The target was a RelE/ParE family toxin from a type II toxin-antitoxin system of Oribacterium parvum, possibly a single domain of the full protein. The binding site was a mostly helical surface with a small contribution from a strand, and it mixed hydrophobic side chains with acidic and polar ones. The binder was a 113-residue nanobody, and both chains were numbered sequentially, without an antibody numbering scheme.

Target sequence: MTSNYQYNFTKKVETDLDEILSYISIELSNPDAAASFLKDLQAVLASICSVPKIGRIVDNEFLPNREIRKSLVGNYVLYYLPDIKEKRIYVLRILYGRRNLDELVREINHF

Starting nanobody sequence: EVQLVESGGGVVQPGGSLRLSCVASRIDFSDFLTAWYRQTPGNQRDWLATITYLAKTNYADSVKGRFTVSRDNAKNTVYLQMNSLRPEDTALYYCRDLANDYWGQGTLVTVSS

All structures and effects were computed, and none was measured in an experiment. Each candidate was compared with the parent, the best design up to that point. Edits always refer to the nanobody.

In the starting model, Phe29, Phe32 and Leu33 of CDR1 covered a hydrophobic patch that included target Phe9, Leu17, Leu21, Leu38 and Leu41. CDR2 surrounded target Asp18 with hydrogen bonds from Thr52 and the backbone at positions 53 and 54, together with a salt bridge from Lys56. In CDR3, Arg96 paired with target Asp32, while Leu98 and Ala99 rested on target Ala35 and Leu38, respectively.

Asn58→Gly gave a much higher predicted affinity and became the parent. In CDR2, the asparagine had lain against target Ile26, which the glycine only grazed. Elsewhere, binder Phe32 reached target Phe9, and the backbone of binder Ala99 formed a hydrogen bond with target Gln42. Removing a polar side chain from beside a hydrophobic one may have let the nanobody settle more favorably.

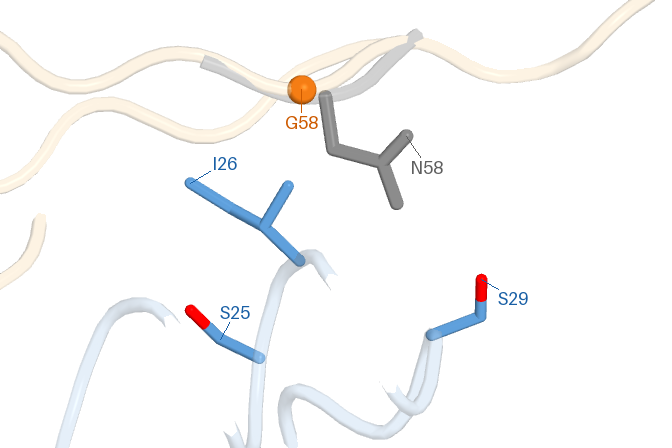
Asn58→Gly is shown near target Ser25, Ile26 and Ser29, with the old side chain in gray, the new residue in orange and target residues in blue. These views use one predicted model apiece and draw its polar contacts as dashes; the text counts only contacts that most of the models share.

Leu33→Thr left predicted affinity about the same, and the parent was retained. The CDR1 leucine had contacted target Leu21, Ser25 and Leu38, whereas the smaller threonine only brushed Leu21. Binder Phe32 also lost its contact with target Phe9. The contacts did not explain why these losses cost so little.

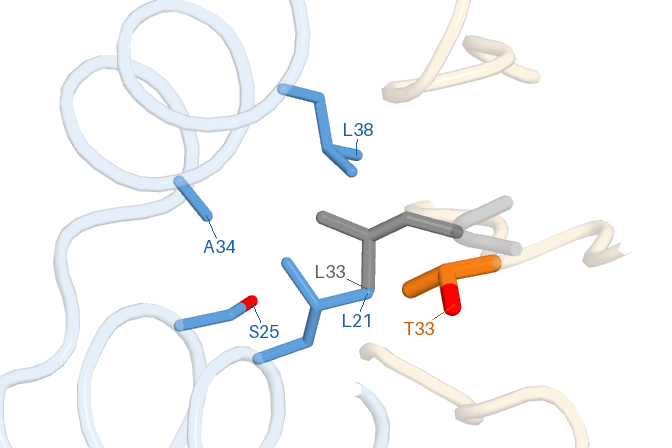
Leu33→Thr is shown with target Leu21, Ser25, Ala34 and Leu38.

With Leu54→Thr, predicted affinity was lower. Threonine preserved this CDR2 position's packing and backbone hydrogen bond with target Asp18 and even added another hydrogen bond to it, but binder Phe32 lost target Phe9. An exposed hydrogen bond competes with water, so it may have been a poor trade for leucine's larger nonpolar surface.

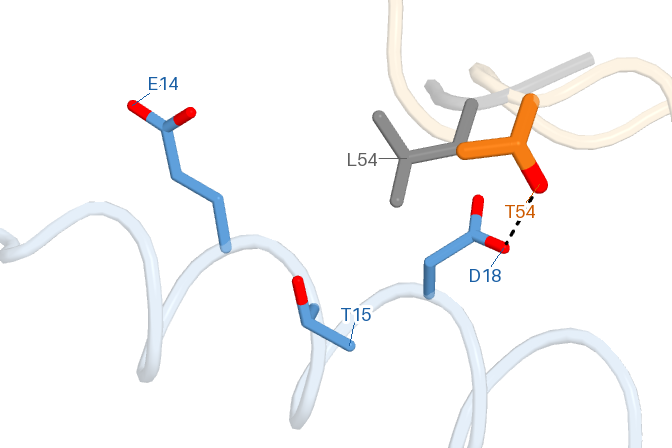
Leu54→Thr is shown beside target Glu14, Thr15 and Asp18.

Thr57→Ser produced no appreciable change in predicted affinity and was not kept. Both residues made only glancing contact with target Ile26, suggesting that the threonine methyl group contributed little at this CDR2 position.

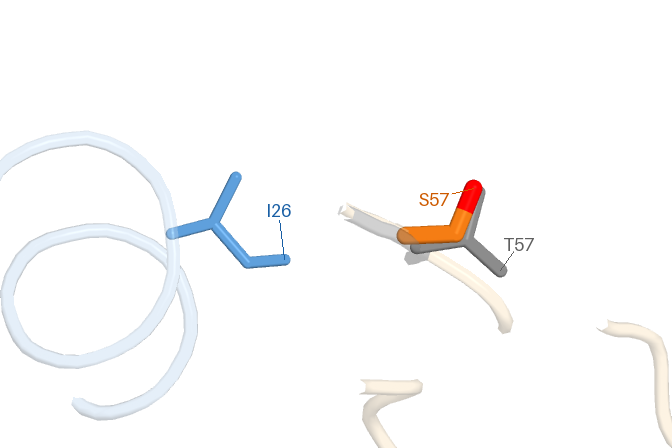
Thr57→Ser is shown near target Ile26.

For Tyr53→Ser + Leu54→Gly + Arg96→Val, predicted affinity was much lower. Position 53 lost its backbone hydrogen bond to target Asp18, and Gly54 kept its own but no longer packed against that residue. Valine, being short and uncharged, could not replace the salt bridge from Arg96 to target Asp32. Binder contacts with target Ser25, Ala35 and Gln42 were also lost, although Phe32 and Thr52 gained contact with target Leu21. Interactions with both aspartates were disturbed at once, so no single edit could be blamed.

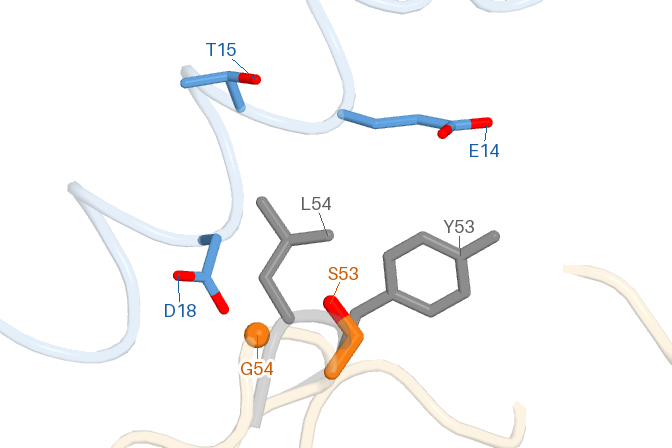
Tyr53→Ser and Leu54→Gly are shown with target Glu14, Thr15 and Asp18.

Asp28→Thr + Leu54→Phe + Ala99→Gly had a higher predicted affinity, and all three edits passed into the new parent. In CDR1, Asp28 had made no stable target contact, and Thr28 just reached target Tyr7. Phe54 maintained leucine's packing and backbone hydrogen bond with target Asp18. Gly99 retained the backbone bond to target Gln42 but gave up target Leu38, as did binder Leu33. The broader aromatic surface or the removal of a negative charge near an acidic site may have helped, but the contacts offered no clear explanation.

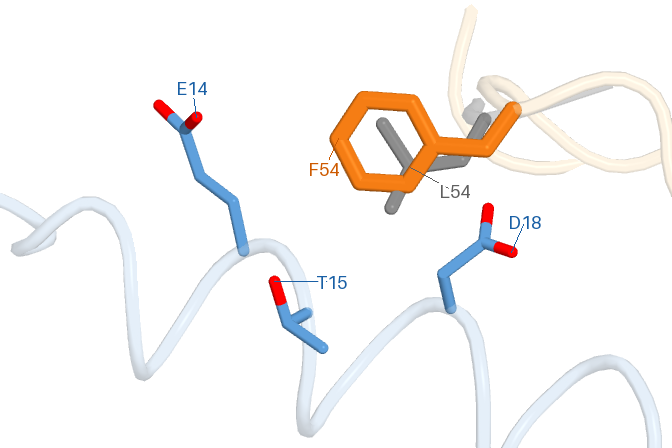
Leu54→Phe is shown beside target Glu14, Thr15 and Asp18.

Lys56→Arg + Gly58→Asn + Gly99→Ala resulted in a far lower predicted affinity. Arginine kept lysine's salt bridge with target Asp18 and its contact with Ser22, and also reached target Glu19. Ala99 regained target Leu38 but lost the backbone bond to Gln42, and binder Leu33 picked up target Ala34. Asn58 again lay against target Ile26, while binder Thr50 lost its contact there. The decline agreed with the earlier preference for glycine at 58, though the other edits may have contributed.

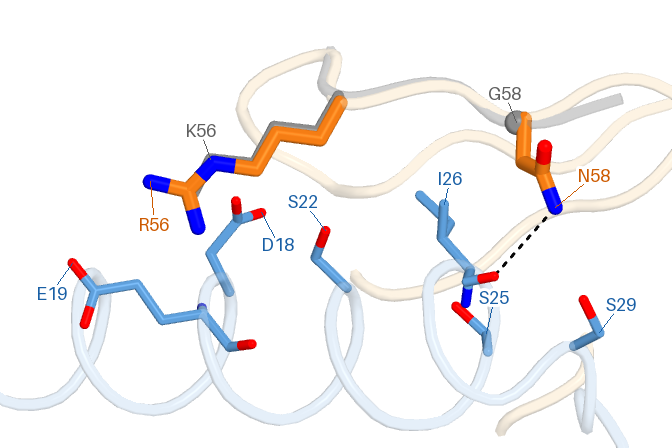
Lys56→Arg and Gly58→Asn are shown with target Asp18, Glu19, Ser22 and Ile26.

Predicted affinity was lower for Phe54→Leu + Lys56→Arg + Gly58→Asn. Leu54 made the same contacts with target Asp18 as phenylalanine had, but Arg56 shifted the salt bridge from Asp18 to target Glu19. Asn58 once more took the place of binder Thr50 on target Ile26. Binder Leu33 gained target Ala34, while framework Trp47 and CDR3 Leu98 both lost target Pro31. A side chain at 58 may therefore have held this edge of the interface apart, although its effect was not isolated here.

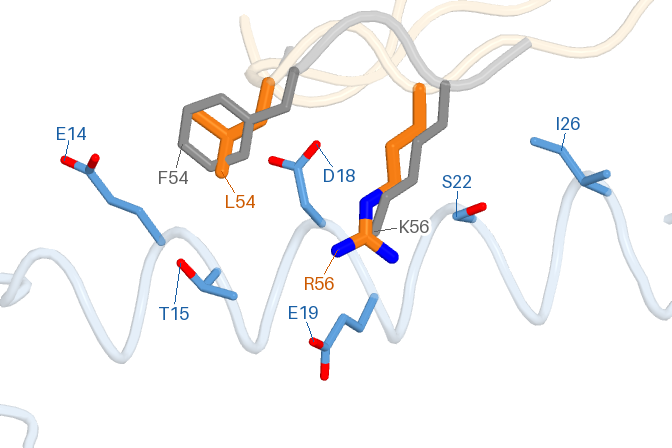
Phe54→Leu and Lys56→Arg are shown with target Glu14, Asp18, Glu19 and Ser22.

Phe29→Asn + Phe32→Ser + Asp101→Tyr led to a much lower predicted affinity. Phe29 had covered target Phe9, Leu41 and Gln42, and binder Phe32 had covered target Phe9 and Leu17. Neither polar replacement held a stable contact, and the salt bridge from binder Arg96 to target Asp32 disappeared. In CDR3, Tyr101 lay against target Lys39, where the aspartate had only grazed target Ala35, and binder Ser30 reached target Glu14. These additions apparently could not make up for uncovering the hydrophobic patch.

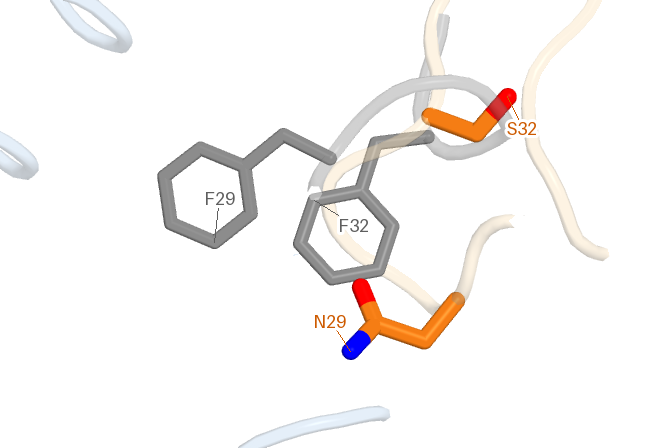
Phe29→Asn and Phe32→Ser are shown with the parent overlaid on the candidate's pose and no target residue close enough to draw.

Asn100→Tyr lowered predicted affinity. Both the CDR3 asparagine and its larger aromatic replacement made only marginal contact with target Gln42, so the contacts did not account for the decline.

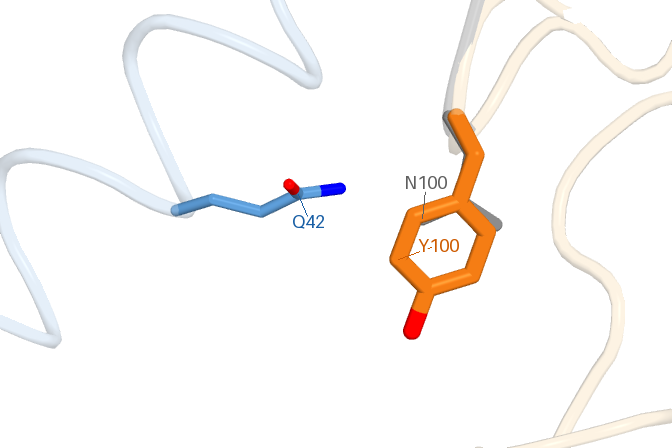
Asn100→Tyr is shown near target Gln42.

For Phe29→Tyr + Thr52→Gln + Thr57→Lys, predicted affinity was far lower, and the complex could not be modelled reliably enough to assign contacts. In the parent, Phe29 sat in the hydrophobic patch, Thr52 hydrogen-bonded to target Asp18 and lay against Ser22, and Thr57 skimmed target Ile26. A hydroxyl group in that patch or a longer side chain at 52 could have disrupted the fit, but the cause remained uncertain.

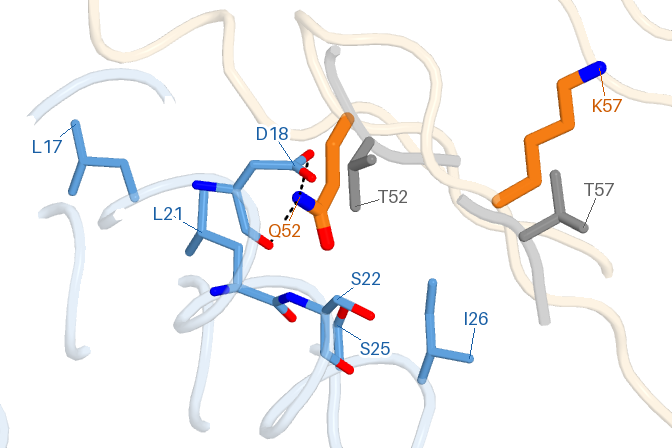
Thr52→Gln and Thr57→Lys are shown with target Asp18, Leu21, Ser22 and Ile26.

Thr34→Tyr raised predicted affinity and was carried forward. Neither residue at this CDR1 position made a stable contact with the target. However, binder Phe29 and Leu33 both gained target Leu38, and Phe54 reached target Glu14. Phe29 also lost target Phe9, and Gly99 lost its backbone bond to target Gln42. The effect was probably indirect, with the larger side chain adjusting how the neighboring loops sat.

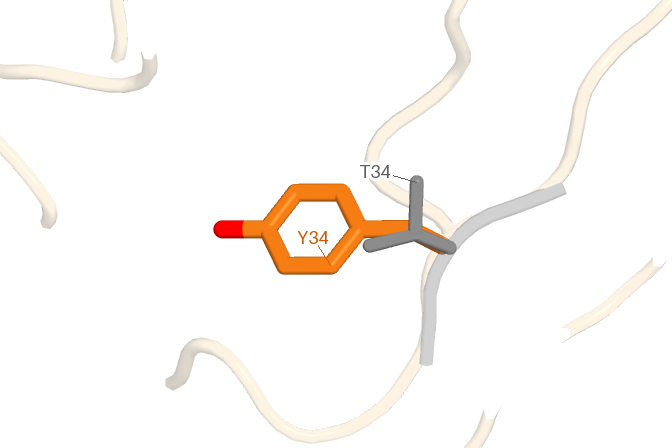
Thr34→Tyr is shown with no target residue close enough to draw.

Thr52→Leu + Lys56→Thr + Leu98→Trp had a much lower predicted affinity and yielded no dependable model of the complex. The edits removed the hydroxyl and the positive charge that had engaged target Asp18. They also placed a bulky ring where Leu98 had fitted against target Pro31 and Ala35. Lost polar pairing and crowding were both plausible causes, but they could not be distinguished.

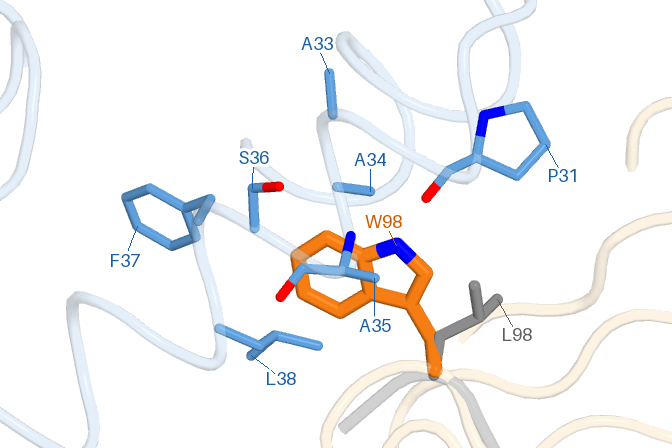
Leu98→Trp is shown near target Pro31, Ala34, Ala35 and Leu38, with the candidate overlaid on the parent's pose.

With Leu33→Val + Lys56→Arg + Gly58→Asn, predicted affinity was far lower than the parent's. The shorter valine kept target Leu21 but lost Ser25 and Leu38, and Arg56 retained the salt bridge to target Asp18 without the Ser22 contact. Asn58 packed against target Ile26 and hydrogen-bonded to its backbone, while binder Thr50 again lost contact with it. Because threonine had been tolerated at 33 in an earlier parent, the edits at 56 and 58 were the likelier cause.

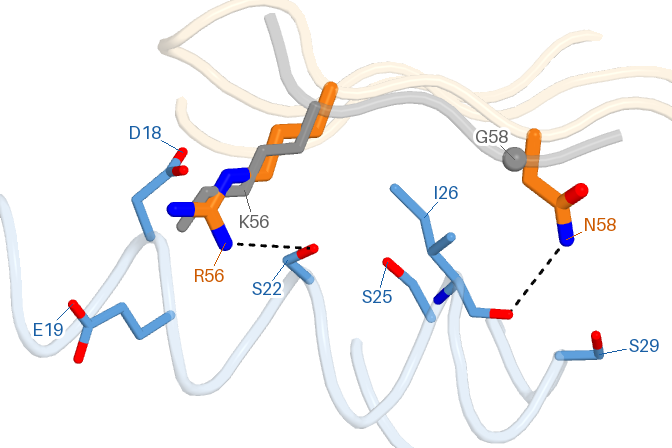
Lys56→Arg and Gly58→Asn are shown with target Asp18, Ser22, Ser25 and Ile26.

Tyr53→Val gave a lower predicted affinity. Valine kept the backbone hydrogen bond to target Asp18 and added packing against it, and binder Phe54 gained target Thr15. These contacts did not explain the result, but the tyrosine ring may have supported the shape of CDR2.

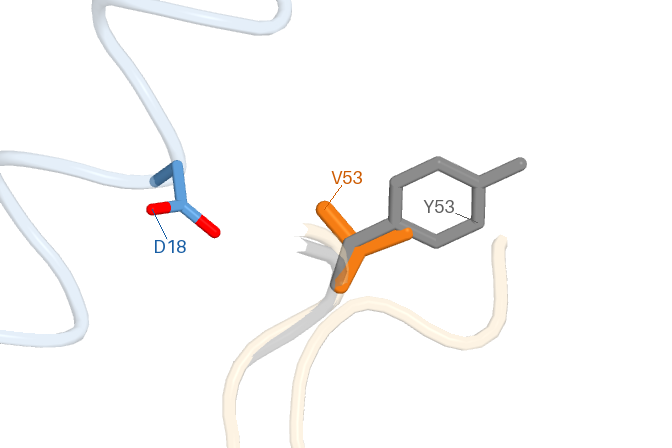
Tyr53→Val is shown beside target Asp18.

Asn100→Tyr, now made in the parent carrying Tyr34, again lowered predicted affinity. Neither side chain held a stable target contact, and binder Leu33 lost target Leu38. Any penalty from the added bulk thus seemed to be indirect.

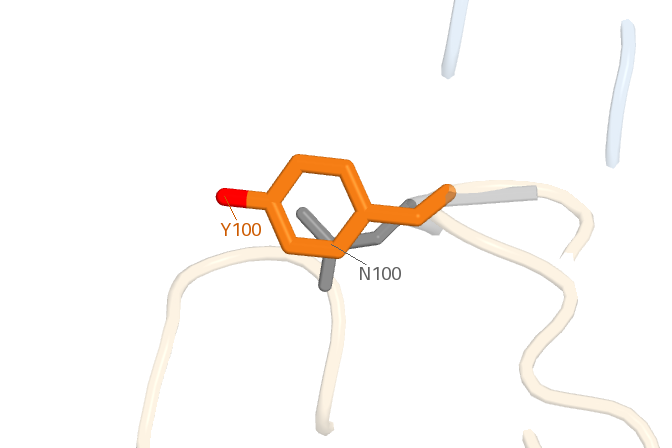
Asn100→Tyr is shown with no target residue near enough to draw.

Predicted affinity was lower with Lys56→Asn. Lysine had formed a salt bridge with target Asp18 and lain against Ser22, whereas asparagine hydrogen-bonded to both. Neutral hydrogen bonds appeared to be an inadequate substitute for a positive charge on this acidic stretch of helix.

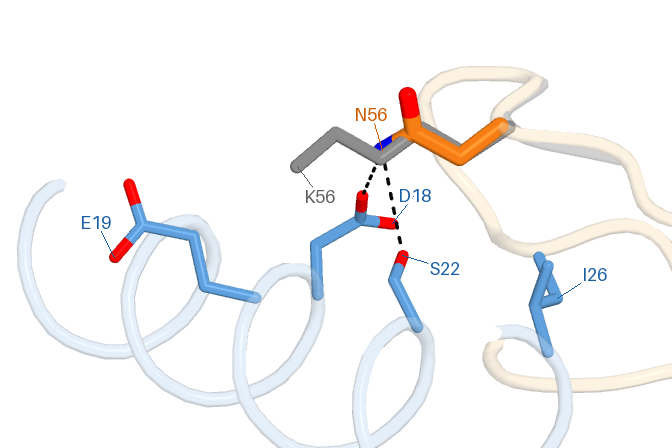
Lys56→Asn is shown with target Asp18, Glu19, Ser22 and Ile26.

The best design overall carried Asp28→Thr + Thr34→Tyr + Leu54→Phe + Asn58→Gly + Ala99→Gly. Its predicted affinity was much higher than that of the starting nanobody, and its interface was modelled with moderate confidence.

Final nanobody sequence: EVQLVESGGGVVQPGGSLRLSCVASRITFSDFLYAWYRQTPGNQRDWLATITYFAKTGYADSVKGRFTVSRDNAKNTVYLQMNSLRPEDTALYYCRDLGNDYWGQGTLVTVSS

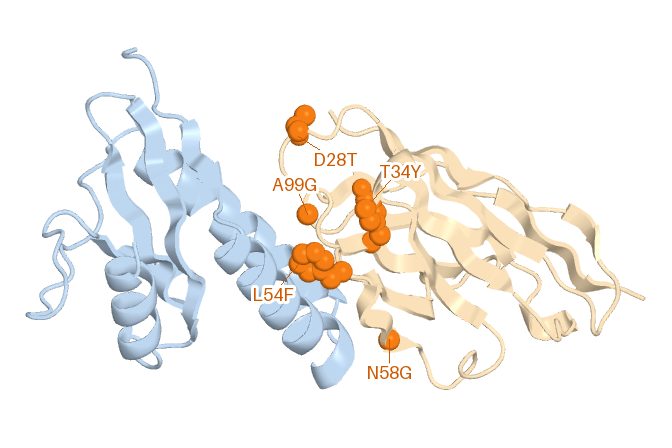
The final complex is shown with the target in pale blue, the nanobody in pale orange and the side chains that differ from the start as orange spheres.

The predictions favored a binder that covered the target's hydrophobic patch and engaged both Asp18 and Asp32. Binder Phe29 and Phe32 supplied large nonpolar rings over target Phe9, Leu17, Leu21, Leu38, Leu41 and Leu45, while neighboring position 33 accepted leucine or threonine. Around target Asp18, the preferred arrangement was a small hydroxyl-bearing threonine at binder position 52, aromatic residues at 53 and 54 that hydrogen-bonded through their backbones, and lysine at 56. Binder Arg96 paired with target Asp32, and Leu98 fitted against target Pro31 and Ala35, although neither was tested alone. The clearest single gains came from glycine at 58, beside target Ile26, and tyrosine at 34, outside the direct interface.

The predictions disfavored asparagine at binder positions 56 and 58, threonine at 54, valine at 53 and tyrosine at 100. Candidates with polar replacements for the CDR1 phenylalanines, larger residues at 52 or arginine at 56 also fared poorly, though always in combination with other edits. An extra hydrogen bond or contact was not in itself enough to raise predicted affinity.